# Nanobody substitutions against an archaeal eL8/eL30/eS12/Gadd45 domain protein

The target is the ribosomal protein eL8/eL30/eS12/Gadd45 domain-containing protein from a Nitrososphaeria archaeon.

Target sequence: MYTWRRKALSRTEDEALLQGIESSLGVITKTGKIVFGARNVEWALRGRRVKVVLTAKNAPPAIRARICSLTSKKGIPTFKSHKSNMELGEECGRPHMISTLAILDFGGSLVGQRLK

Starting nanobody, numbered sequentially along the chain: QVQLQESGGGLVQPGGSLRLSCAASGDVRKIIREGWYRQSPGKQRELVATIVDLGGGPHVYSVKGRFTISRENAKNAWYLQMNSLKPEDTGVYYCHALDLDFRASWGQGTQVTVSS

This is the structural model for those sequences.
Amino acid sequence: MYTWRRKALSRTEDEALLQGIESSLGVITKTGKIVFGARNVEWALRGRRVKVVLTAKNAPPAIRARICSLTSKKGIPTFKSHKSNMELGEECGRPHMISTLAILDFGGSLVGQRLK
Amino acid sequence: QVQLQESGGGLVQPGGSLRLSCAASGDVRKIIREGWYRQSPGKQRELVATIVDLGGGPHVYSVKGRFTISRENAKNAWYLQMNSLKPEDTGVYYCHALDLDFRASWGQGTQVTVSS
């Protein structure tokens, strides 16, 4: 099994996946499982299976550094989002700012929704 | 598990065109990303083009404007149209799929040779 975390991904590979995740946050929130907030993400990283972590464009550097330390030890992909904490809150349908989130389950049936 | 099989490689003159095909079988409903990578002699495998769709619609990327990825959902297949081929495009082309558990699947590769 090849995982993209075992090999340094090109900047282009990371960008394509990040944009795909960002455009789907609303669907993932409704049909999957997302943990919001740096403390909750940190707890999830210690005891649950986290697929990917996003930090807001304007997340505090100390928080980003702590999260990256935890995710790198576990080989979990971490992206710096193009979206601010306010924009991430909006995209996830939440009334508060979100500086950090973790995706545990992408959710949903993708077949039939992928029109092309 | 998703199984992938490429076809369409071969020898072509500079300026020519090729269309690569990837047929997918197995748990194809779990695919969130379809792609094409290539490996030129003496170099590491690199992304050529990708489609990412986690339910919010397709997000398409290609590293070169003369390469176009497309997807045919009814056949569980995706394609790489390569135009205006150059000798530098010579290499082994691999189709790639990533599922919602972040498991990667790879084809065996198809040789593309651009030579006079």
């Amino acid at each position: 099994m090849y995982t993209w975390r075992r090999k340094a991904l090109s900047r282009t590979e990371d960008e394509a996946l990040l944009q795909g995740i960002e455009s789907s946050l609303g669907v993932i929130t409704k049909t999957g499982k997302i943990v919001f907030g740096a403390r909750n993400v940190e707890w999830a990283l210690r005891g649950r299976r986290v697929k990917v972590v996003l930090t807001a464009k304007n997340a505090p550097p100390a928080i980003r550094a702590r999260i990256c330390s935890l995710t790198s030890k576990k080989g979990i992909p971490t992206f710096k989002s193009h979206k601010s904490n306010m924009e991430l809150g909006e995209e996830c349908g939440r009334p508060h700012m979100i500086s950090t989130l973790a995706i545990l389950d992408f959710g949903g049936s993708l077949v039939g929704q992928r029109l092309k | 598990q998703v199984q992938l099989q490429e076809s369409g490689g071969g020898l072509v003159q500079p300026g020519g065109s090729l269309r690569l095909s990837c047929a997918a079988s197995g748990d194809v409903r779990k695919i969130i990303r379809e792609g094409w990578y290539r490996q030129s002699p003496g170099k590491q495998r690199e992304l050529v083009a990708t489609i990412v769709d986690l339910g919010g619609g397709p997000h398409v990327y290609s590293v070169k404007g003369r390469f176009t990825i497309s997807r045919e959902n009814a056949k569980n297949a995706w394609y790489l149209q390569m135009n205006s081929l150059k000798p530098e495009d010579t290499g082994v082309y691999y189709c790639h799929a990533l599922d919602l558990d972040f498991r990667a699947s790879w084809g065996q590769g198809t040789q593309v040779t651009v030579s006079s």

All structures and changes in binding described here are predictions, not measurements.

1. The first design combines T50N and L54T in CDR2 with R103K in CDR3. L54 rests against the target's G20, I21 and F106, T50 grazes target A16, and R103 has no stable partner. The design ranks far worse than the starting sequence, and the nanobody cannot be placed reliably. Losing leucine's hydrophobic bulk is a plausible cause, though the substitutions cannot be separated.

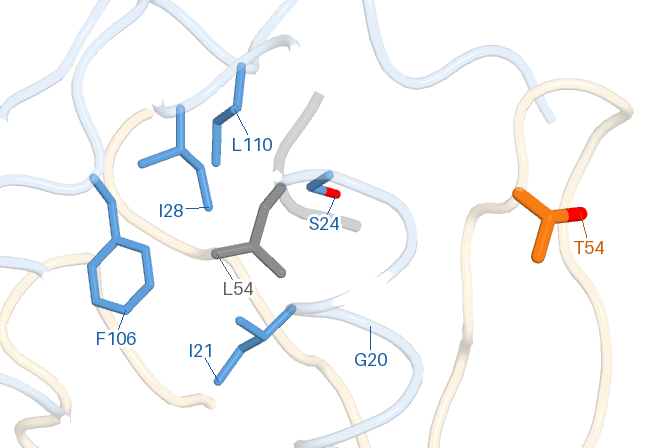
L54T laid onto the parent pose near target G20, I21 and F106, with the old side chain gray, the new one orange and target residues blue. These views use one predicted model apiece and draw its polar contacts as dashes; the text goes by what most predictions agree on, which may be fewer bonds.

2. G55N adds a side chain to a CDR2 glycine that lightly contacts the target's S24, V27 and L110. The substitution is computed to be strongly unfavorable, leaving no dependable pose. The loop may need glycine's small size or backbone freedom here.

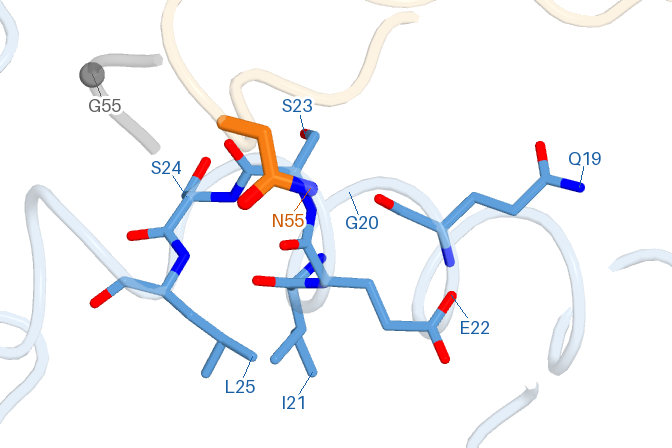
G55N laid onto the parent pose, beside target residues Q19 to L25.

3. R33L replaces a CDR1 arginine that only brushes the target's E13. The modelled interaction gets much stronger, and this design becomes the parent sequence. L33 lies against target E13 and L17. Binder H96 gains a hydrogen bond to E13, while binder L98 and L100 meet target L17 and F106, respectively. The arginine forms no salt bridge with E13, and a compact leucine probably lets the neighboring residues settle closer.

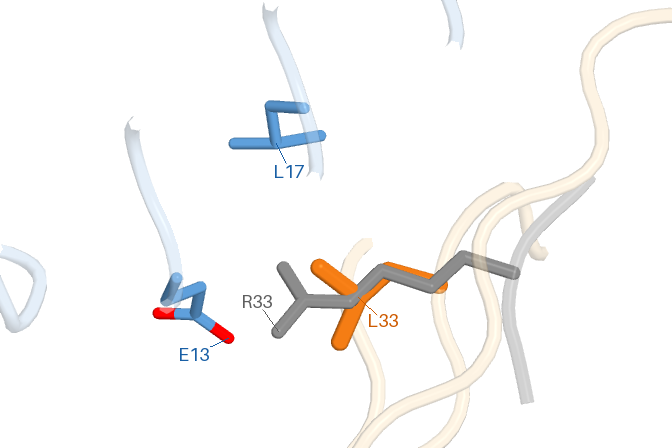
R33L with target E13 and L17.

4. K30S, L100D and R103N come together. K30 has no consistent contact, L100 leans on the target's F106, and R103 grazes target R6. The design ranks better, and all three substitutions join the parent sequence. D100 forms a salt bridge with target K51 while staying against F106; S30 brushes target L110, and N103 has no stable partner. Binder I32 takes over contact with target L17 from L33 and L98. The salt bridge and reduced positive charge may both suit this lysine- and arginine-rich target, but neither effect is isolated.

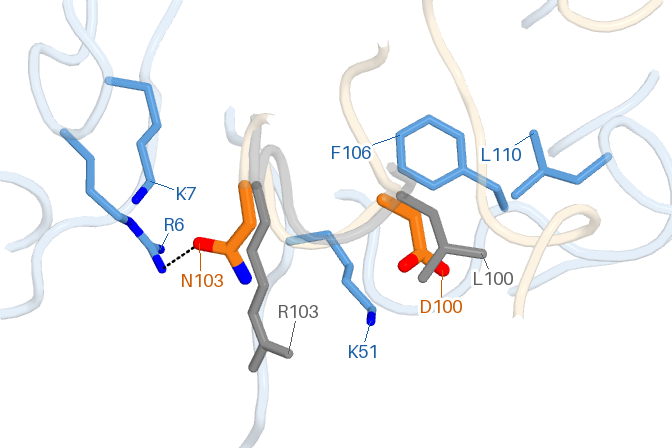
L100D and R103N with target R6, K7, K51, F106 and L110.

5. I31Y puts an aromatic ring in place of a CDR1 isoleucine that lies against the target's R114. This ranks far worse than the parent sequence. Y31 still meets R114, but the nanobody shifts position, which suggests that the larger side chain does not fit the original arrangement.

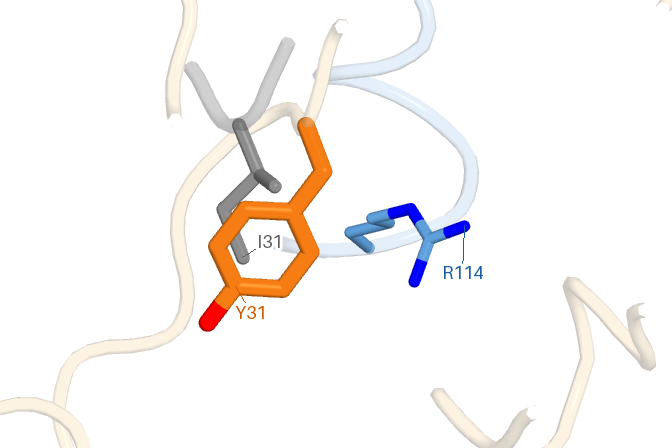
I31Y with target R114.

6. The binder's V52 sits on the target's helix at A16 and L17, and V52Y enlarges it. The modelled interaction becomes much weaker, and no trustworthy pose emerges. Valine probably fills the available space against the helix, leaving too little room for tyrosine.

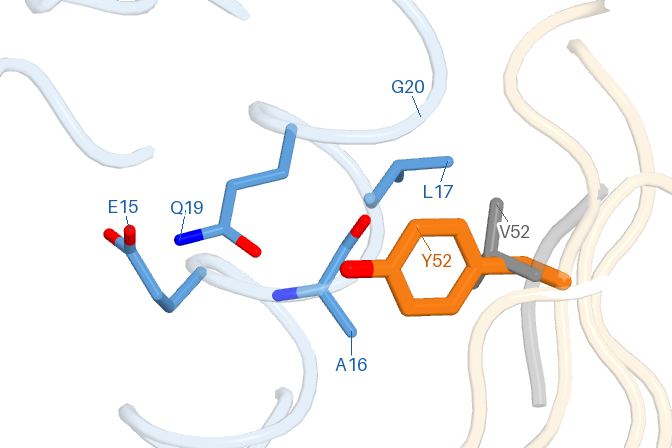
V52Y laid onto the parent pose near target A16, L17 and G20.

7. L33I exchanges the leucine against the target's E13 for its isomer. The result is computed to be highly unfavorable. I33 contacts target L17 instead, and binder I32 loses its hold on that residue. New contacts elsewhere, including binder F102 with target F106, do not compensate. Hydrophobicity alone is evidently insufficient, and branching next to the backbone may disturb how I32 and its neighbor share the helix.

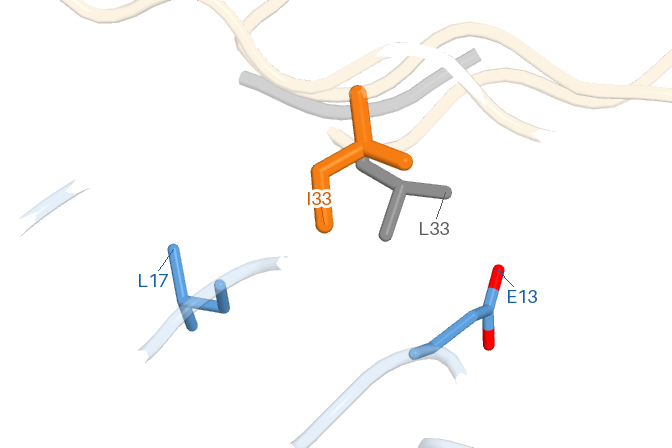
L33I with target E13 and L17.

8. This design carries S30G, E34L and G56N. S30 is in light contact with the target's L110, E34 makes a salt bridge with target R114, and the G56 backbone hydrogen-bonds to target S24. It ranks far below the parent sequence. G30 has no steady partner, L34 meets target V111, and N56 lies along target S23 and S24, bonding to the S23 backbone. Both the salt bridge and binder I31's contact with R114 disappear, so releasing that arginine may contribute to the loss.

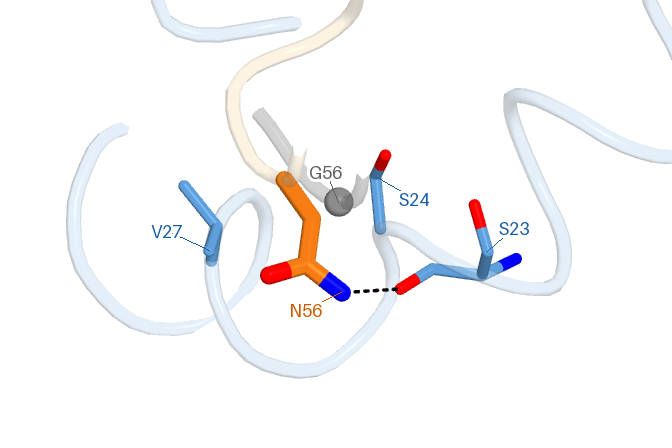
G56N with target S23, S24 and V27.

9. L33I is now combined with D53L and G56S. In the parent sequence, L33 contacts target E13, D53 lies against target Q113 with a backbone hydrogen bond, and G56 bonds to target S24. The modelled interaction weakens sharply. In a shifted pose, I33 touches E13 and L17, L53 pairs backbone to backbone with target V111, and S56 only skims target R114. Binder I31 and E34 again let go of R114. Since L33I is unfavorable alone, the cost of the other two remains uncertain.

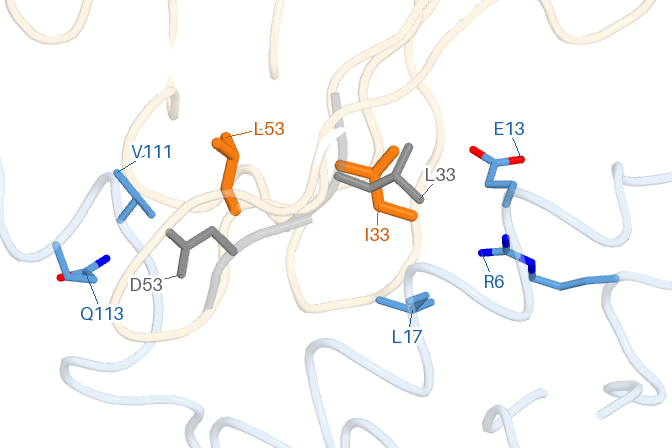
L33I and D53L with target E13, L17, V111 and Q113.

10. R29Y, H59G and D100R alter all three CDRs. R29 skims the target's L110, V111 and R114, H59 covers target Q19 and G20 and hydrogen-bonds to Q19 and S23, and D100 pairs with target K51. Together they are computed to be very unfavorable. Y29 reaches target R114 and L115, G59 has no lasting contact, and R100 bonds to the backbone of target G107. Losing the histidine's grip on the helix and reversing the charge near K51 are both likely costs.

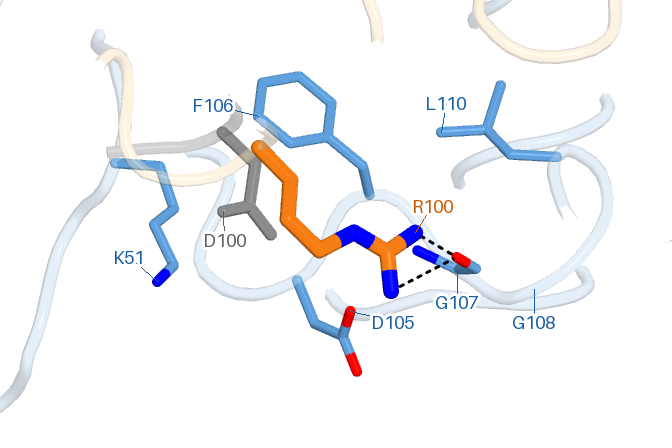
D100R with target K51, F106 and G107.

11. L33Q makes the binder residue that rests on target E13 polar. The design ranks much worse. The nanobody moves, leaving Q33 in faint contact with target S24, V27 and S109. Binder I32 leaves target L17, and binder Y37 and T50 leave E13. Taken with arginine and isoleucine, this suggests that position 33 needs both leucine's nonpolar character and its shape.

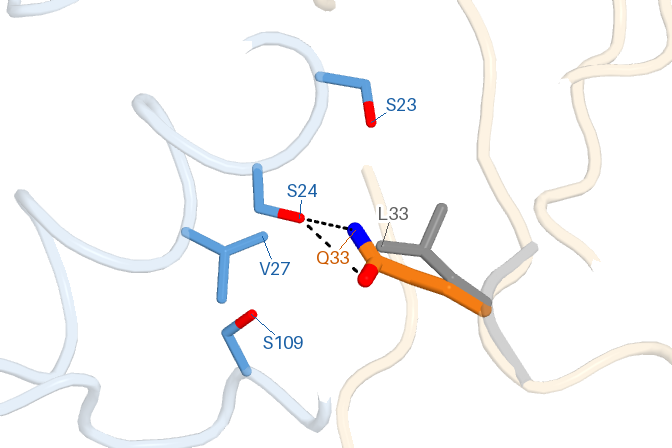
L33Q with target S23, S24, V27 and S109, with the old binder laid onto the new pose.

12. D53S, L54I and D100L change the residues that contact, respectively, target Q113, target I21 and F106, and target K51 and F106. The modelled interaction is far weaker. S53 forms a backbone pairing with target V111, I54 touches target G20, I21, F106 and L110, and L100 also meets L110. The K51 salt bridge is gone, as are hydrogen bonds from binder G56 and H59 to target S24 and the Q19 backbone. Added hydrophobic contact apparently does not replace these polar links.

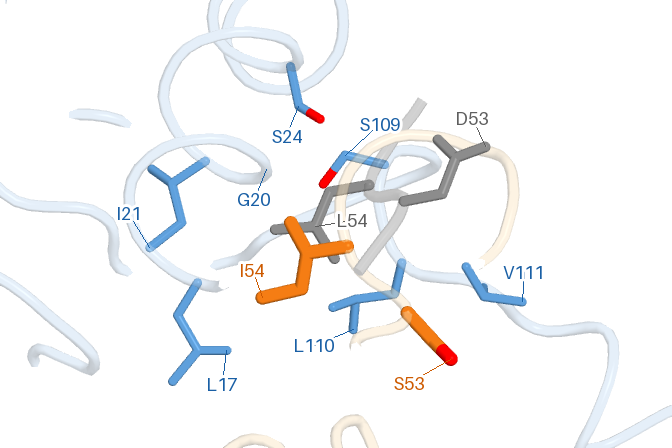
L54I and D53S with target G20, I21, L110 and V111.

13. G57T gives a side chain to a CDR2 glycine that just reaches the target's S23. It is computed to be favorable and is carried into the parent sequence. The pose adjusts, and T57 makes a backbone hydrogen bond to S23. Binder V52, H59 and H96 gain contact with target G20, A16 and E13, respectively, although H59 loses target G20 and its bond to the Q19 backbone, and T50 leaves E13. Threonine may steady the loop in a shape that suits the helix.

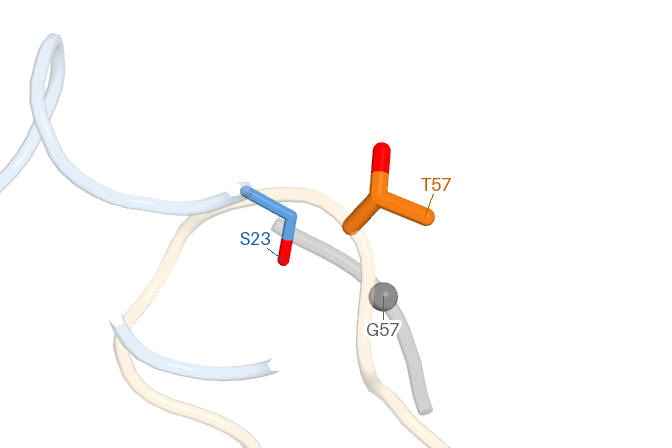
G57T with target S23.

14. T50S, D53E and L54Q all fall in CDR2. T50 lightly touches the target's A16, D53 lightly touches target V111 and R114, and L54 nestles among target I21, I28 and F106. The design ranks far worse, with no reliable placement on the target. The first two substitutions are conservative, so a polar amide in the hydrophobic patch is the likeliest cause, though it is not tested alone.

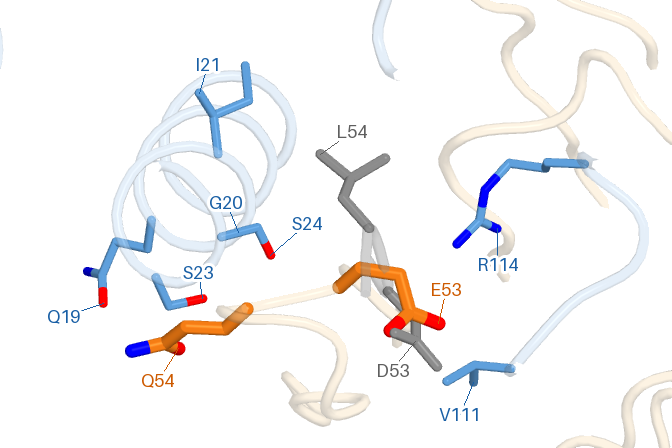
L54Q and D53E laid onto the parent pose near target I21, V111 and R114.

15. L54K changes only the leucine that contacts the target's I21, I28 and F106. The modelled interaction gets much weaker, and the pose is again unresolved. Burying a charge among these nonpolar side chains is probably costly. This design shows that changing position 54 is enough to disrupt the predicted complex.

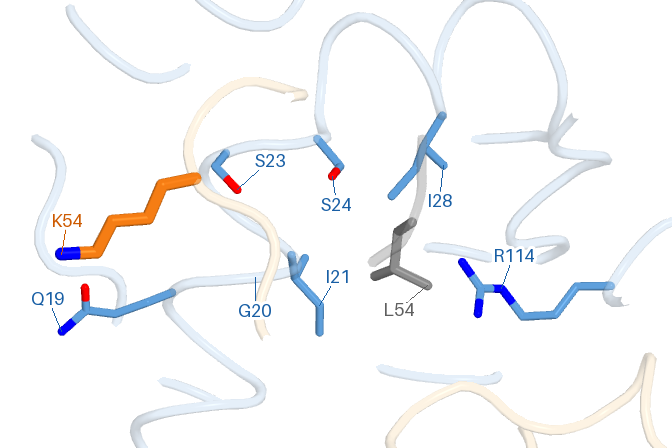
L54K laid onto the parent pose near target G20, I21 and I28.

16. L98P introduces proline into CDR3, where leucine lies against the target's L9. The substitution is computed to be markedly unfavorable. P98 keeps that contact, but the pose shifts, separating binder H96 from target E13 and binder F102 from target F106. Proline's constrained backbone probably reshapes the loop that positions both residues.

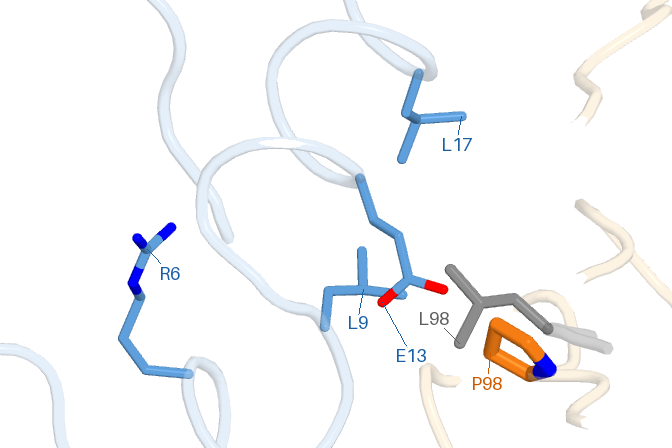
L98P with target R6, L9, E13 and L17.

17. T57P replaces the threonine whose backbone hydrogen-bonds to the target's S23. It ranks well below the parent sequence, a large loss. P57 only grazes S23, and the bond is absent. Proline has no backbone NH and restricts the loop's shape, either of which could explain the difference from threonine.

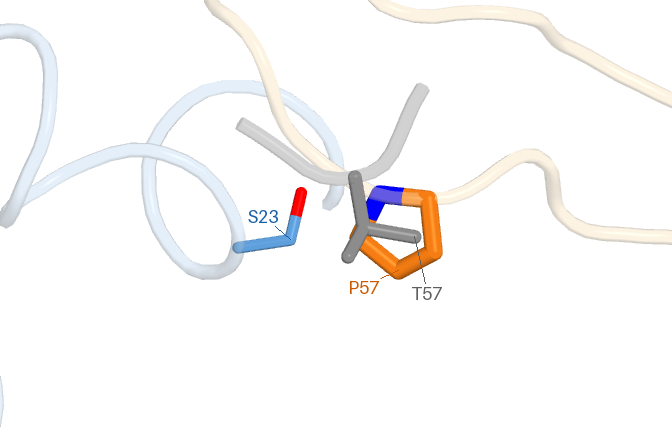
T57P with target S23.

18. R29Q, V52S and G55L are combined. R29 contacts the target's L115, binder V52 covers target A16, L17 and G20, and G55 skims target S24, V27 and S109. The modelled interaction weakens greatly. In a shifted pose, Q29 meets target G112, S52 hardly reaches the helix, and L55 lies along target S109, V111 and R114, with a backbone bond to S109. Binder I31 loses its hydrogen bond to R114. Reduced helix coverage at 52 and added bulk at 55 may both contribute.

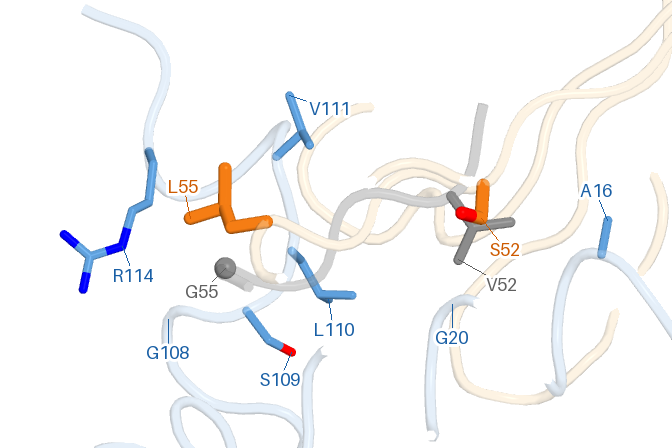
G55L and V52S with target A16, G20, S109, V111 and R114.

Design 13 is the best overall and ranks far better than the starting nanobody, with a confidently predicted interface. It carries K30S, R33L, G57T, L100D and R103N.

Final sequence: QVQLQESGGGLVQPGGSLRLSCAASGDVRSIILEGWYRQSPGKQRELVATIVDLGGTPHVYSVKGRFTISRENAKNAWYLQMNSLKPEDTGVYYCHALDDDFNASWGQGTQVTVSS

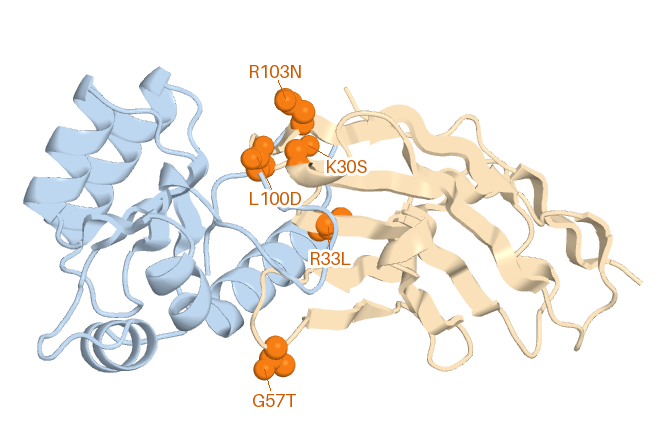
The final complex, with the target pale blue, the binder pale orange and the side chains that differ from the start shown as orange spheres.

The predictions favor a binder that lays closely fitting nonpolar side chains along the target's helical surface from E13 to I28 and against its F106. In the nanobody, that means leucine at 33 against target E13, valine at 52 over target A16, L17 and G20, and leucine at 54 against target I21, I28 and F106. Binder I32 and F102 add contact with L17 and F106, while L98 covers target L9.

Polar contacts surround this core. Binder Y37 and H96 hydrogen-bond to target E13, H59 to target Q19, and I31, G56 and T57 make backbone bonds to target R114, S24 and S23, respectively. Aspartates at 100 and 101 meet target K51, and D101 also pairs with target R49. Acidic side chains appear to suit this edge, although position 100 is only varied alongside other substitutions. Glycine is favored at binder position 55 and threonine at 57.

The predictions disfavor tyrosine at binder positions 31 and 52, arginine, isoleucine or glutamine at 33, lysine and probably other polar residues at 54, asparagine at 55, and proline at 57 or 98. Several designs gain contacts and still rank far worse, so a new contact seems most useful when it preserves the existing fit along the helix.